The target is a DUF1492 domain-containing protein from Bacillota, and the sequence used here may be just one domain of it. Its binding site is mostly helical, with a short loop, and mixes exposed hydrophobic side chains with polar and charged ones.

Target sequence: MNYIKEAENYLYYYADMHRSLERMEHEICKLVSQAGPRGIKSAVLDETGIKAGHQDETMNILFRLQILTENKEETKRELEKIDKILDEISRDPGCELYGLVLRKWYIEQRPKEEIAAEIGYSSRQSIYSLQAKAIRKFAVQFFGIRMVEDL

Starting minibinder, 94 residues: NKINKKLAKGLFEIFQRQVSHFSAKQLKEVIKKLEELAKNPKLSPQKKKIIRALIDMLKNPDAEEFFKEFSGLSPSEIVNLFINVFKVLFEVAQ

A model of the two together, with the target as the first chain:
């Protein structure tokens, strides 16, 4: 099992999950707007058709909103777990830049020379050394129990 | 929270449109059933307060303070609460 590689892949997924949150938020807003005065204008205005059409359409929208909001919340919780680990690995003395470098490297996917310049490093070797220590510490925190069980 | 306000406002507007076609007898039955829903011990105090505010809105509409009651709820909690409210409306409409 290559825990470092798995940790890297998981951090790359963070950006996809974050974009998915934004898309789901847009879809929720769109769906709510479709249900408003302009969205349910296709209802037939007769004694029998109006009730049936409005009930089924409204409940369909509500169940779709239920699914979207639950999925958005689950995705948000997953991102919050990652954010907590990134913060926690940065708390030890000498590790203050670990979370920052992992965010810029994997989540923002910034050029390595740009990252080195932003944190005051003059050499690419120094940034690679920092990243290697950071991802290892992240992997230990993220896979903790799983890494112990595989030993 | 912008999405909570937009979601609550949109769902409330659907609620208002549904009840605008109700007779006085149907509105009385909706209020009775919503009062029963507000007594559900599985609902948080905040959710019960929102249901009672919906009942008050049927009697005397003042929407500005109503939307403040949704602060702190998750979007899924808002949707689930309104699912229960709409089930009441559709029971009465039958």
């Amino acid at each position: 099992m290559n825990y470092i590689k798995e940790a890297e892949n998981y951090l790359y997924y963070y950006a996809d999950m974050h974009r998915s949150l934004e898309r789901m938020e847009h879809e929720i807003c769109k769906l709510v707007s479709q249900a408003g005065p302009r969205g349910i204008k296709s209802a037939v205005l007769d004694e029998t058709g109006i009730k049936a059409g409005h009930q089924d359409e409204t409940m369909n929208i509500l169940f779709r909103l239920q699914i979207l909001t639950e999925n958005k919340e689950e995705t948000k919780r997953e991102l919050e777990k990652i954010d907590k680990i990134l913060d926690e690995i940065s708390r030890d003395p000498g590790c203050e830049l670990y979370g920052l470098v992992l965010r810029k490297w994997y989540i923002e996917q910034r050029p390595k020379e740009e990252i080195a310049a932003e944190i005051g490093y003059s050499s690419r070797q120094s940034i690679y050394s920092l990243q290697a220590k950071a991802i290892r510490k992240f992997a230990v925190q993220f896979f903790g129990i799983r890494m112990v069980e595989d030993l | 929270n912008k999405i909570n306000k937009k979601l609550a406002k949109g769902l409330f507007e659907i609620f208002q449109r549904q009840v605008s076609h109700f007779s006085a007898k149907q509105l009385k039955e909706v209020i009775k059933k919503l009062e029963e829903l507000a007594k559900n011990p599985k609902l948080s105090p905040q959710k019960k307060k929102i249901i009672r505010a919906l009942i008050d809105m049927l009697k005397n509409p003042d929407a500005e303070e109503f939307f403040k009651e949704f602060s702190g709820l998750s979007p899924s909690e808002i949707v689930n609460l309104f699912i229960n409210v709409f089930k009441v409306l559709f029971e009465v409409a039958q």

All structures and outcomes described here were computed, and none was measured.

The binder began with two helices against the target. Helix 1 lay along the target's stretch from Glu25 to Pro37, while helix 5 ran along the stretch from Lys51 to Glu73. Each step made one or more substitutions in the running best, initially the starting design. Substitutions always refer to the binder.

The first step was Q18S, in helix 1, where Gln18 only grazed the target's His54 and Thr58. Against the running best, the Q18S variant tied on predicted affinity. The shorter serine made no lasting target contact, which suggests that the glutamine had contributed little. The substitution was not kept.

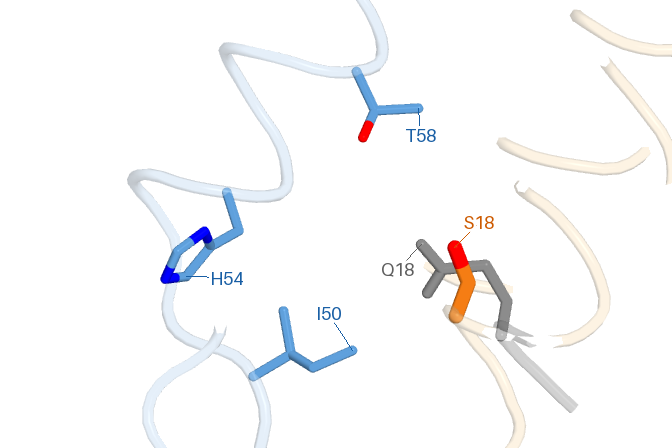
Q18S near the target's Ile50, His54 and Thr58, with the old side chain in gray, the new one in orange and target residues in blue. These views use one predicted model apiece and draw its polar contacts as dashes; some don't hold up in repeat predictions, and the text doesn't count them.

Next came Q26E+V79F. Gln26, in helix 2, had no regular contact with the target, whereas Val79, in helix 5, rested against the target's Leu65 and Gln66. Of the two designs, the better predicted binder was the running best, by a wide margin. The variant could not be placed reliably on the target. An aromatic ring may be too large for the space valine filled, although the new charge at position 26 could also have mattered.

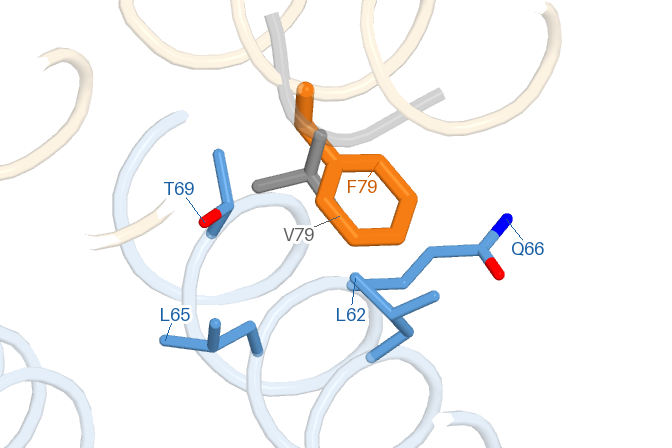
V79F with the target's Leu62, Leu65, Gln66 and Thr69.

Q26L+N80L changed the same noncontacting glutamine along with Asn80, which hydrogen-bonded to the target's Gln66. Versus the running best, this pair was predicted to bind worse, and its binding mode was uncertain. A leucine side chain cannot hydrogen-bond and may suit that polar neighbor poorly, but the two substitutions were not tested separately.

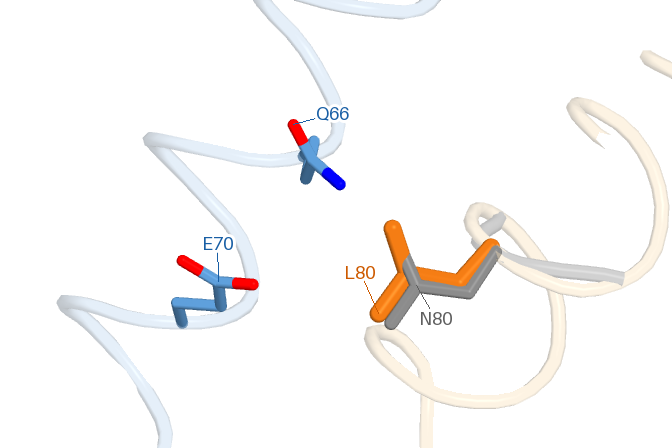
N80L beside the target's Gln66 and Glu70, with the variant overlaid on the earlier design's pose.

The following step combined I14Y+Q18M+F90L+Q94N. Ile14 touched the target's Ala35, Gln18 skimmed His54 and Thr58, Phe90 lay across Gln55, Thr58 and Met59, and Gln94 hydrogen-bonded to Gln55. Relative to the running best, the computed affinity was lowered. No dependable pose emerged. Shrinking Phe90 could have cost hydrophobic surface, but any of the other changes may share the blame.

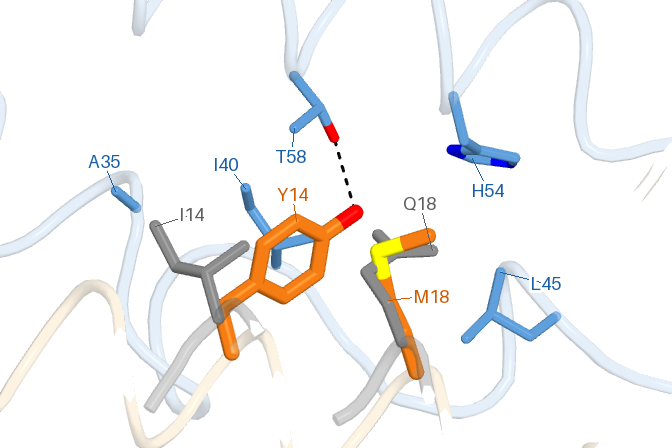
I14Y and Q18M among the target's Ala35, Ile40, Leu45, His54 and Thr58.

P75Y altered the start of helix 5, where Pro75 sat against the target's Thr69. Against the running best, the P75Y variant lost on predicted affinity. Its placement was again unclear, so contacts offered no explanation. Proline fits well in the first turn of a helix, and a bulky tyrosine may have fitted this corner less comfortably.

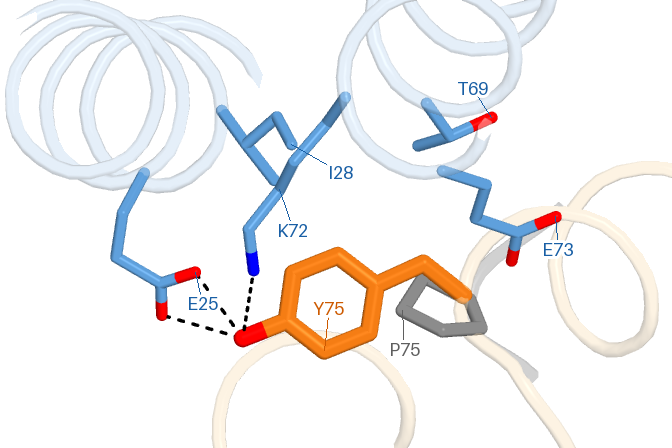
P75Y with the target's Glu25, Ile28, Thr69, Lys72 and Glu73.

S74T added a methyl group to Ser74, a residue in the loop before helix 5 that hydrogen-bonded to the target's Glu73. Neither the variant nor the running best was the better predicted binder. Threonine preserved the bond and also leaned against Glu73, but the binder's Ser76 lost a hydrogen bond to that same glutamate. Gain and loss may have canceled, and serine stayed.

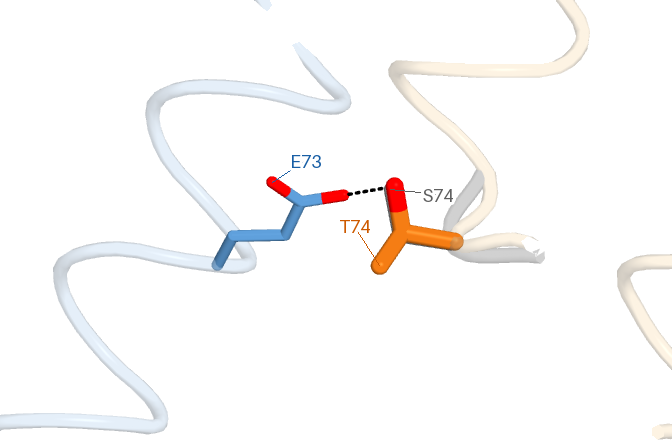
S74T next to the target's Glu73.

I50A trimmed the binder's Ile50, a helix 3 residue with no persistent target contact. Versus the running best, I50A was predicted to bind better. The alanine did not engage the target either, but the binder's Leu11 now met the target's Leu62. A smaller side chain may have let the binder's helices settle differently, which would be an indirect route to a better interface. This variant became the running best.

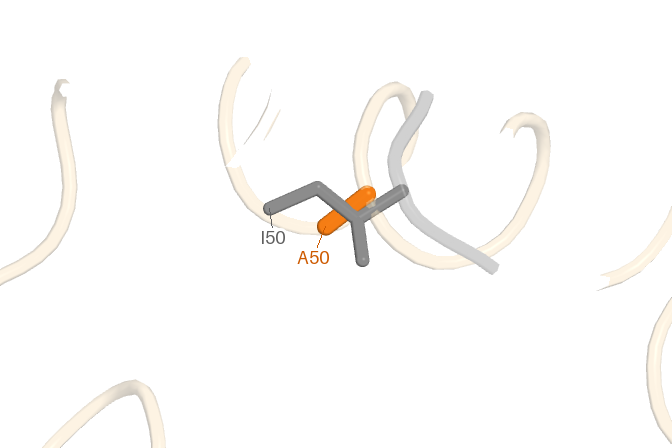
I50A, with no target residue near enough to be drawn.

I3L+E13S changed helix 1, where Ile3 nestled against the target's Glu25 and Ile28 and Glu13 made no sustained contact. Relative to the running best, the expected affinity was raised. Leu3 retained both neighbors and also reached the target's Lys72, while Ser13 just brushed Pro37. Leucine branches farther from the backbone than isoleucine, which may explain its reach, though removing the glutamate could also have helped. Both substitutions were carried forward.

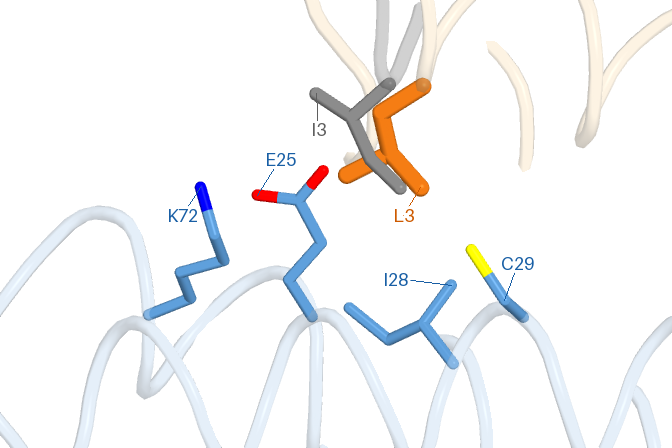
I3L with the target's Glu25, Ile28, Cys29 and Lys72.

Q18E returned to Gln18, which by now hydrogen-bonded to the target's His54. Against the running best, the Q18E variant tied on modelled affinity. Glutamate kept the bond and pressed against the histidine as well. Together with the earlier serine result, this suggested a tolerant position where modest changes in contact count for little. Glutamine was retained.

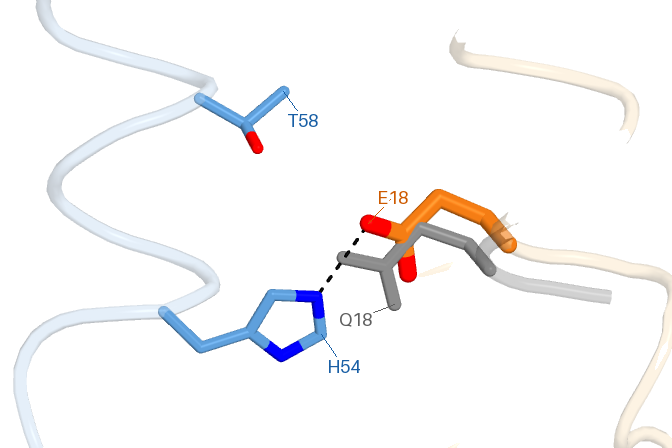
Q18E near the target's His54 and Thr58.

The next step was S13I+N80S+I83L+F90E. Ser13 lightly touched the target's Pro37, Asn80 bonded to Gln66, Ile83 fitted against Leu62, Phe63 and Gln66, and Phe90 covered Gln55, Thr58 and Met59. Of the two designs, the running best was predicted to be the better binder. Leu83 kept the same neighbors, but Ile13 and Ser80 had no stable contacts, and the binder's Gln18 lost its bond to His54. Glu90 gave up the ring's packing and came close to the target's Asp56. Lost packing and repulsion between these acids are plausible causes, though neither was isolated.

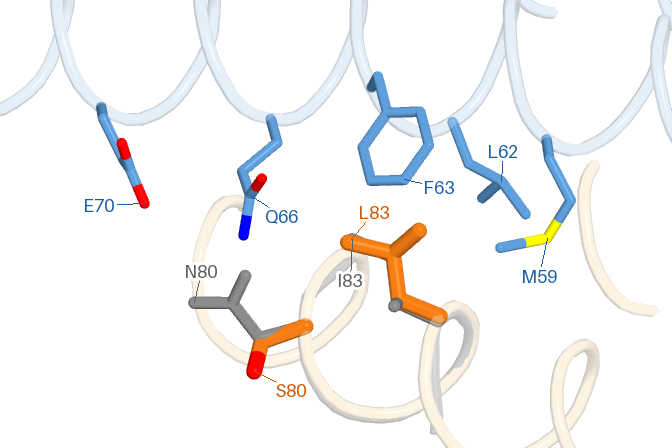
I83L and N80S with the target's Met59, Leu62, Phe63, Gln66 and Glu70.

L7I+A8I+I14M+P75D involved both contacting helices. Leu7 touched the target's Ile28, Val32 and Leu65, Ala8 had no regular partner, Ile14 met Ala35, and Pro75 met Thr69. Versus the running best, the combination was computed to bind better.

Ile7 touched only Ile28 and Ile8 stayed out of the interface, while the longer, flexible Met14 spanned Ala35 and Thr58. Asp75 kept the Thr69 contact, lay against Lys72 and formed a salt bridge with it, and its backbone hydrogen-bonded to Glu73. An acid suits both a neighboring lysine and the start of a helix, which may have outweighed its closeness to the negative Glu73. The credit could not be divided, and all four substitutions entered the running best.

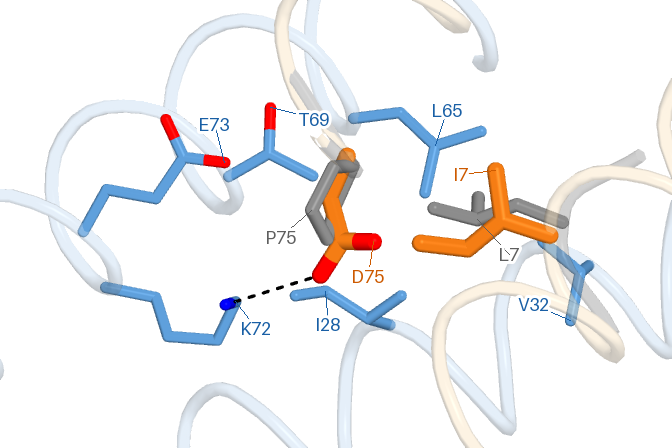
P75D and L7I with the target's Ile28, Val32, Leu65, Thr69, Lys72 and Glu73.

I7Y+S74H+D75H+A93E followed. Ile7 contacted the target's Ile28, Ser74 now only skimmed Glu73, Asp75 paired with Lys72 beside Thr69 and Glu73, and the backbone of Ala93 bonded to Lys51. Relative to the running best, predicted affinity was lowered.

Several contacts were gained: Tyr7 added Val32, Leu65 and Thr69, His74 rested on Glu73, and Glu93 bonded to His54 and Gln55 in place of Lys51. However, His75 offered Lys72 a hydrogen bond instead of a salt bridge, and the binder's Leu3 left Ile28 and Lys72. The new contacts apparently did not repay the losses, and the variant was discarded.

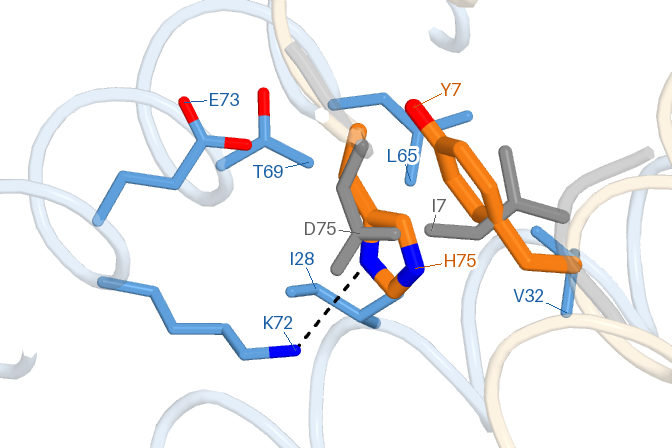
D75H and I7Y with the target's Ile28, Val32, Leu65, Thr69, Lys72 and Glu73.

I7V+V79K shortened Ile7, which lay against the target's Ile28, and put a charge in place of Val79, which lay against Leu65 and Gln66. Against the running best, this variant lost heavily on computed affinity, and it had no trustworthy pose. Burying a long, charged lysine beside a leucine would be costly, although the smaller residue at position 7 may have contributed.

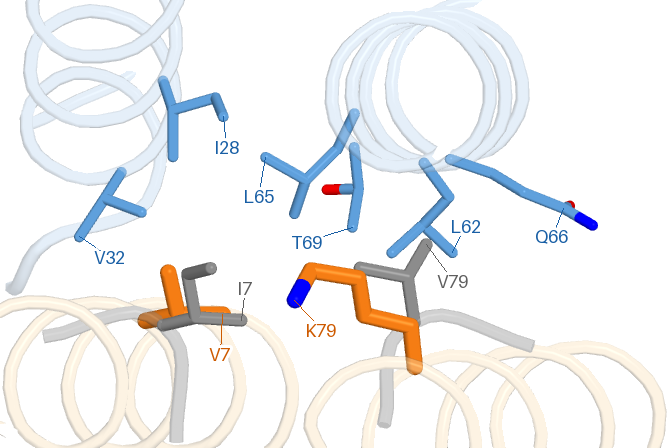
V79K and I7V with the target's Ile28, Val32, Leu62, Leu65, Gln66 and Thr69.

K48Q+L81V changed Lys48 in helix 3 and Leu81 in helix 5, neither of which consistently touched the target. Of the variant and the running best, neither was predicted to be the better binder. The new residues also stayed clear of the target. The binder's Asn80 lost its hydrogen bond to Gln66, a hint that this bond was dispensable. The pair was not adopted.

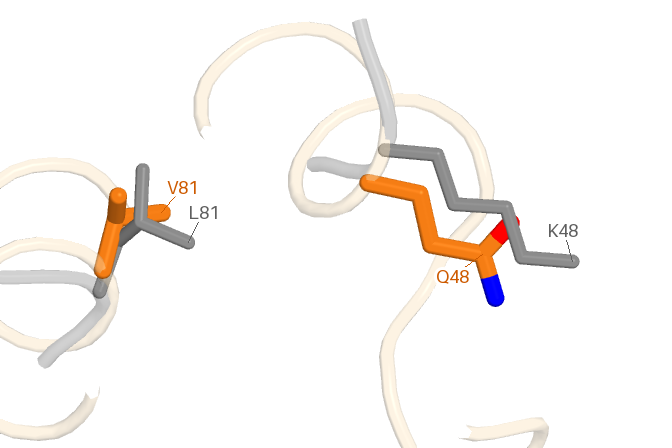
K48Q and L81V, with the old binder overlaid on the new pose and no target residue near enough to be drawn.

K47Q removed the charge of Lys47, another helix 3 residue outside the interface. Versus the running best, K47Q was expected to bind about equally well. Gln47 found no partner, and new contacts between the binder's Arg17 and the target's Pro37 brought no evident benefit. Lysine remained.

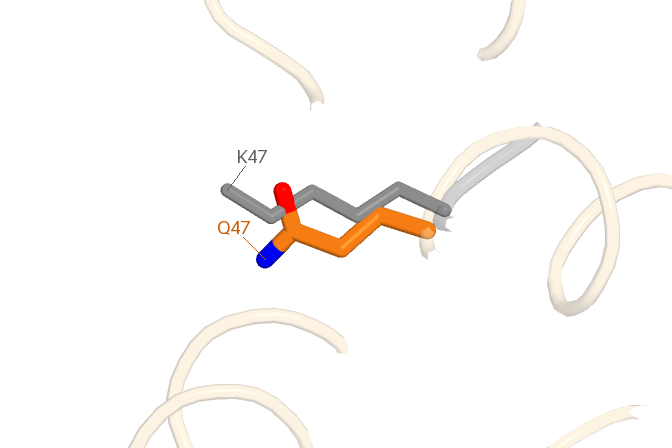
K47Q, with no target residue in range.

I7Q+F90V replaced Ile7, the neighbor of the target's Ile28, and Phe90, which spread over Gln55, Thr58 and Met59. Relative to the running best, modelled affinity was lowered. Gln7 shifted to Val32, and Val90 reached only Gln55. The binder's Leu3 lost its target contacts as Asn1 took up Glu25 and Lys72. A polar residue at position 7 and a small one at position 90 probably both covered the target's hydrophobic surface less well, though their shares are unknown.

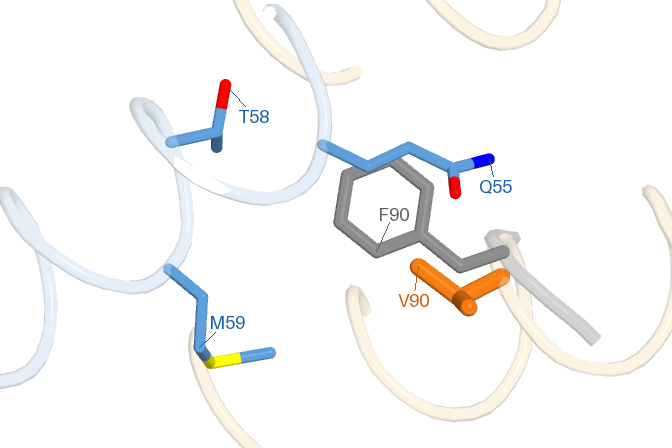
F90V with the target's Gln55, Thr58 and Met59.

In R17I+V79L, Arg17 had hydrogen-bonded to the backbone of the target's Ala35 and Gly36, and Val79 had contacted Leu65 and Gln66. Against the running best, the variant lost on predicted affinity. Ile17, unable to make those bonds, merely grazed Gly36 and Pro37. Leu79 extended to Thr69, while the binder's Ser76 lost its contact there and Asn80 lost its bond to Gln66. Either the missing backbone bonds or crowding by leucine could explain the result.

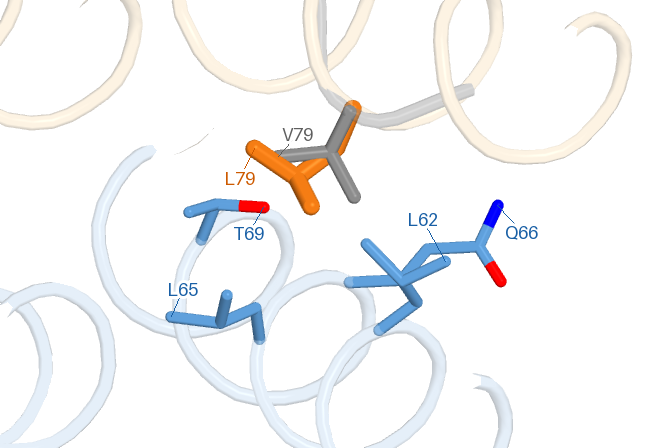
V79L with the target's Leu62, Leu65, Gln66 and Thr69.

S13D+N80Q changed Ser13, which lightly touched the target's Gly36 and Pro37, and lengthened Asn80, the hydrogen-bond partner of Gln66. Neither design emerged as the better predicted binder. Asp13 only brushed Gly36, Gln80 only brushed Gln66, and the binder's Met14 gained a contact with Leu62. The Asn80 bond again appeared to be expendable, and the running best stood.

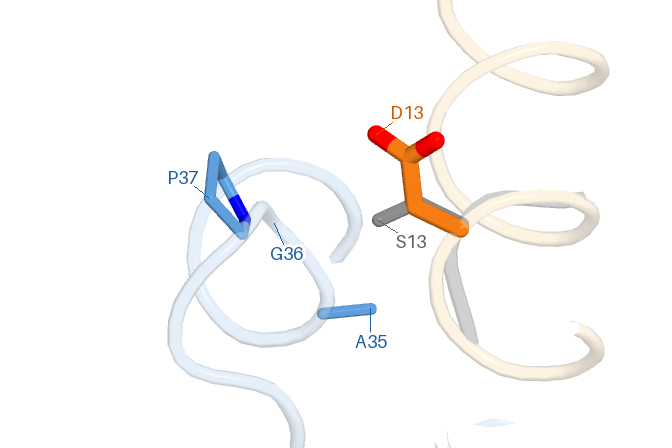
S13D beside the target's Ala35, Gly36 and Pro37.

The best design overall carried I3L+L7I+A8I+E13S+I14M+I50A+P75D. It was predicted to bind far better than the starting design, with a confidently modelled interface.

Final sequence: NKLNKKIIKGLFSMFQRQVSHFSAKQLKEVIKKLEELAKNPKLSPQKKKAIRALIDMLKNPDAEEFFKEFSGLSDSEIVNLFINVFKVLFEVAQ

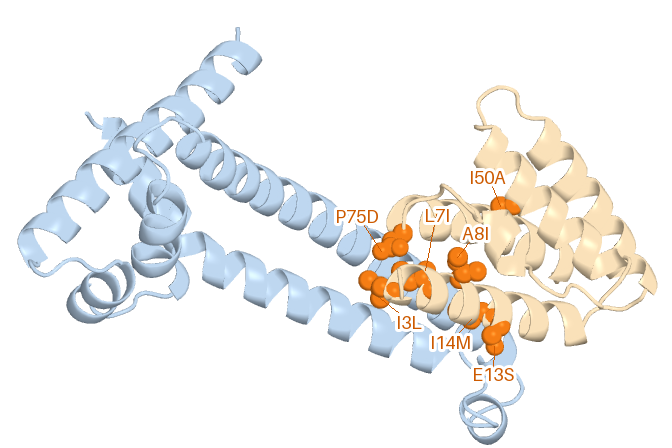
The final complex, with the target in pale blue, the binder in pale orange and the side chains that differ from the start as orange spheres.

For this target, the predictions favor a hydrophobic stripe along the binder's helix 5. It consists of a compact Val79 against the target's Leu65 and Gln66, Ile83 against Leu62 and Phe63, and aromatic Phe86 and Phe90 over Thr58, Leu62 and Met59, with Lys87 also resting on Met59. At the start of that helix, they favor an acidic residue at position 75 facing the target's Lys72, beside a Ser76 that bonds to Glu73. In helix 1, they favor aliphatic residues at positions 3 and 7 against the target's Ile28, methionine at 14 between Ala35 and Thr58, and Arg17 to donate hydrogen bonds to the target's backbone. Positions 13 and 18 appear tolerant, and a smaller residue at 50 helped from outside the interface.

The predictions argue against larger or charged residues at position 79, smaller or acidic ones at 90, aromatic ones at 75, polar or bulky ones at 7, and the loss of Arg17. Apart from tyrosine at 75, these warnings come from combined substitutions, so they are less certain for any single position.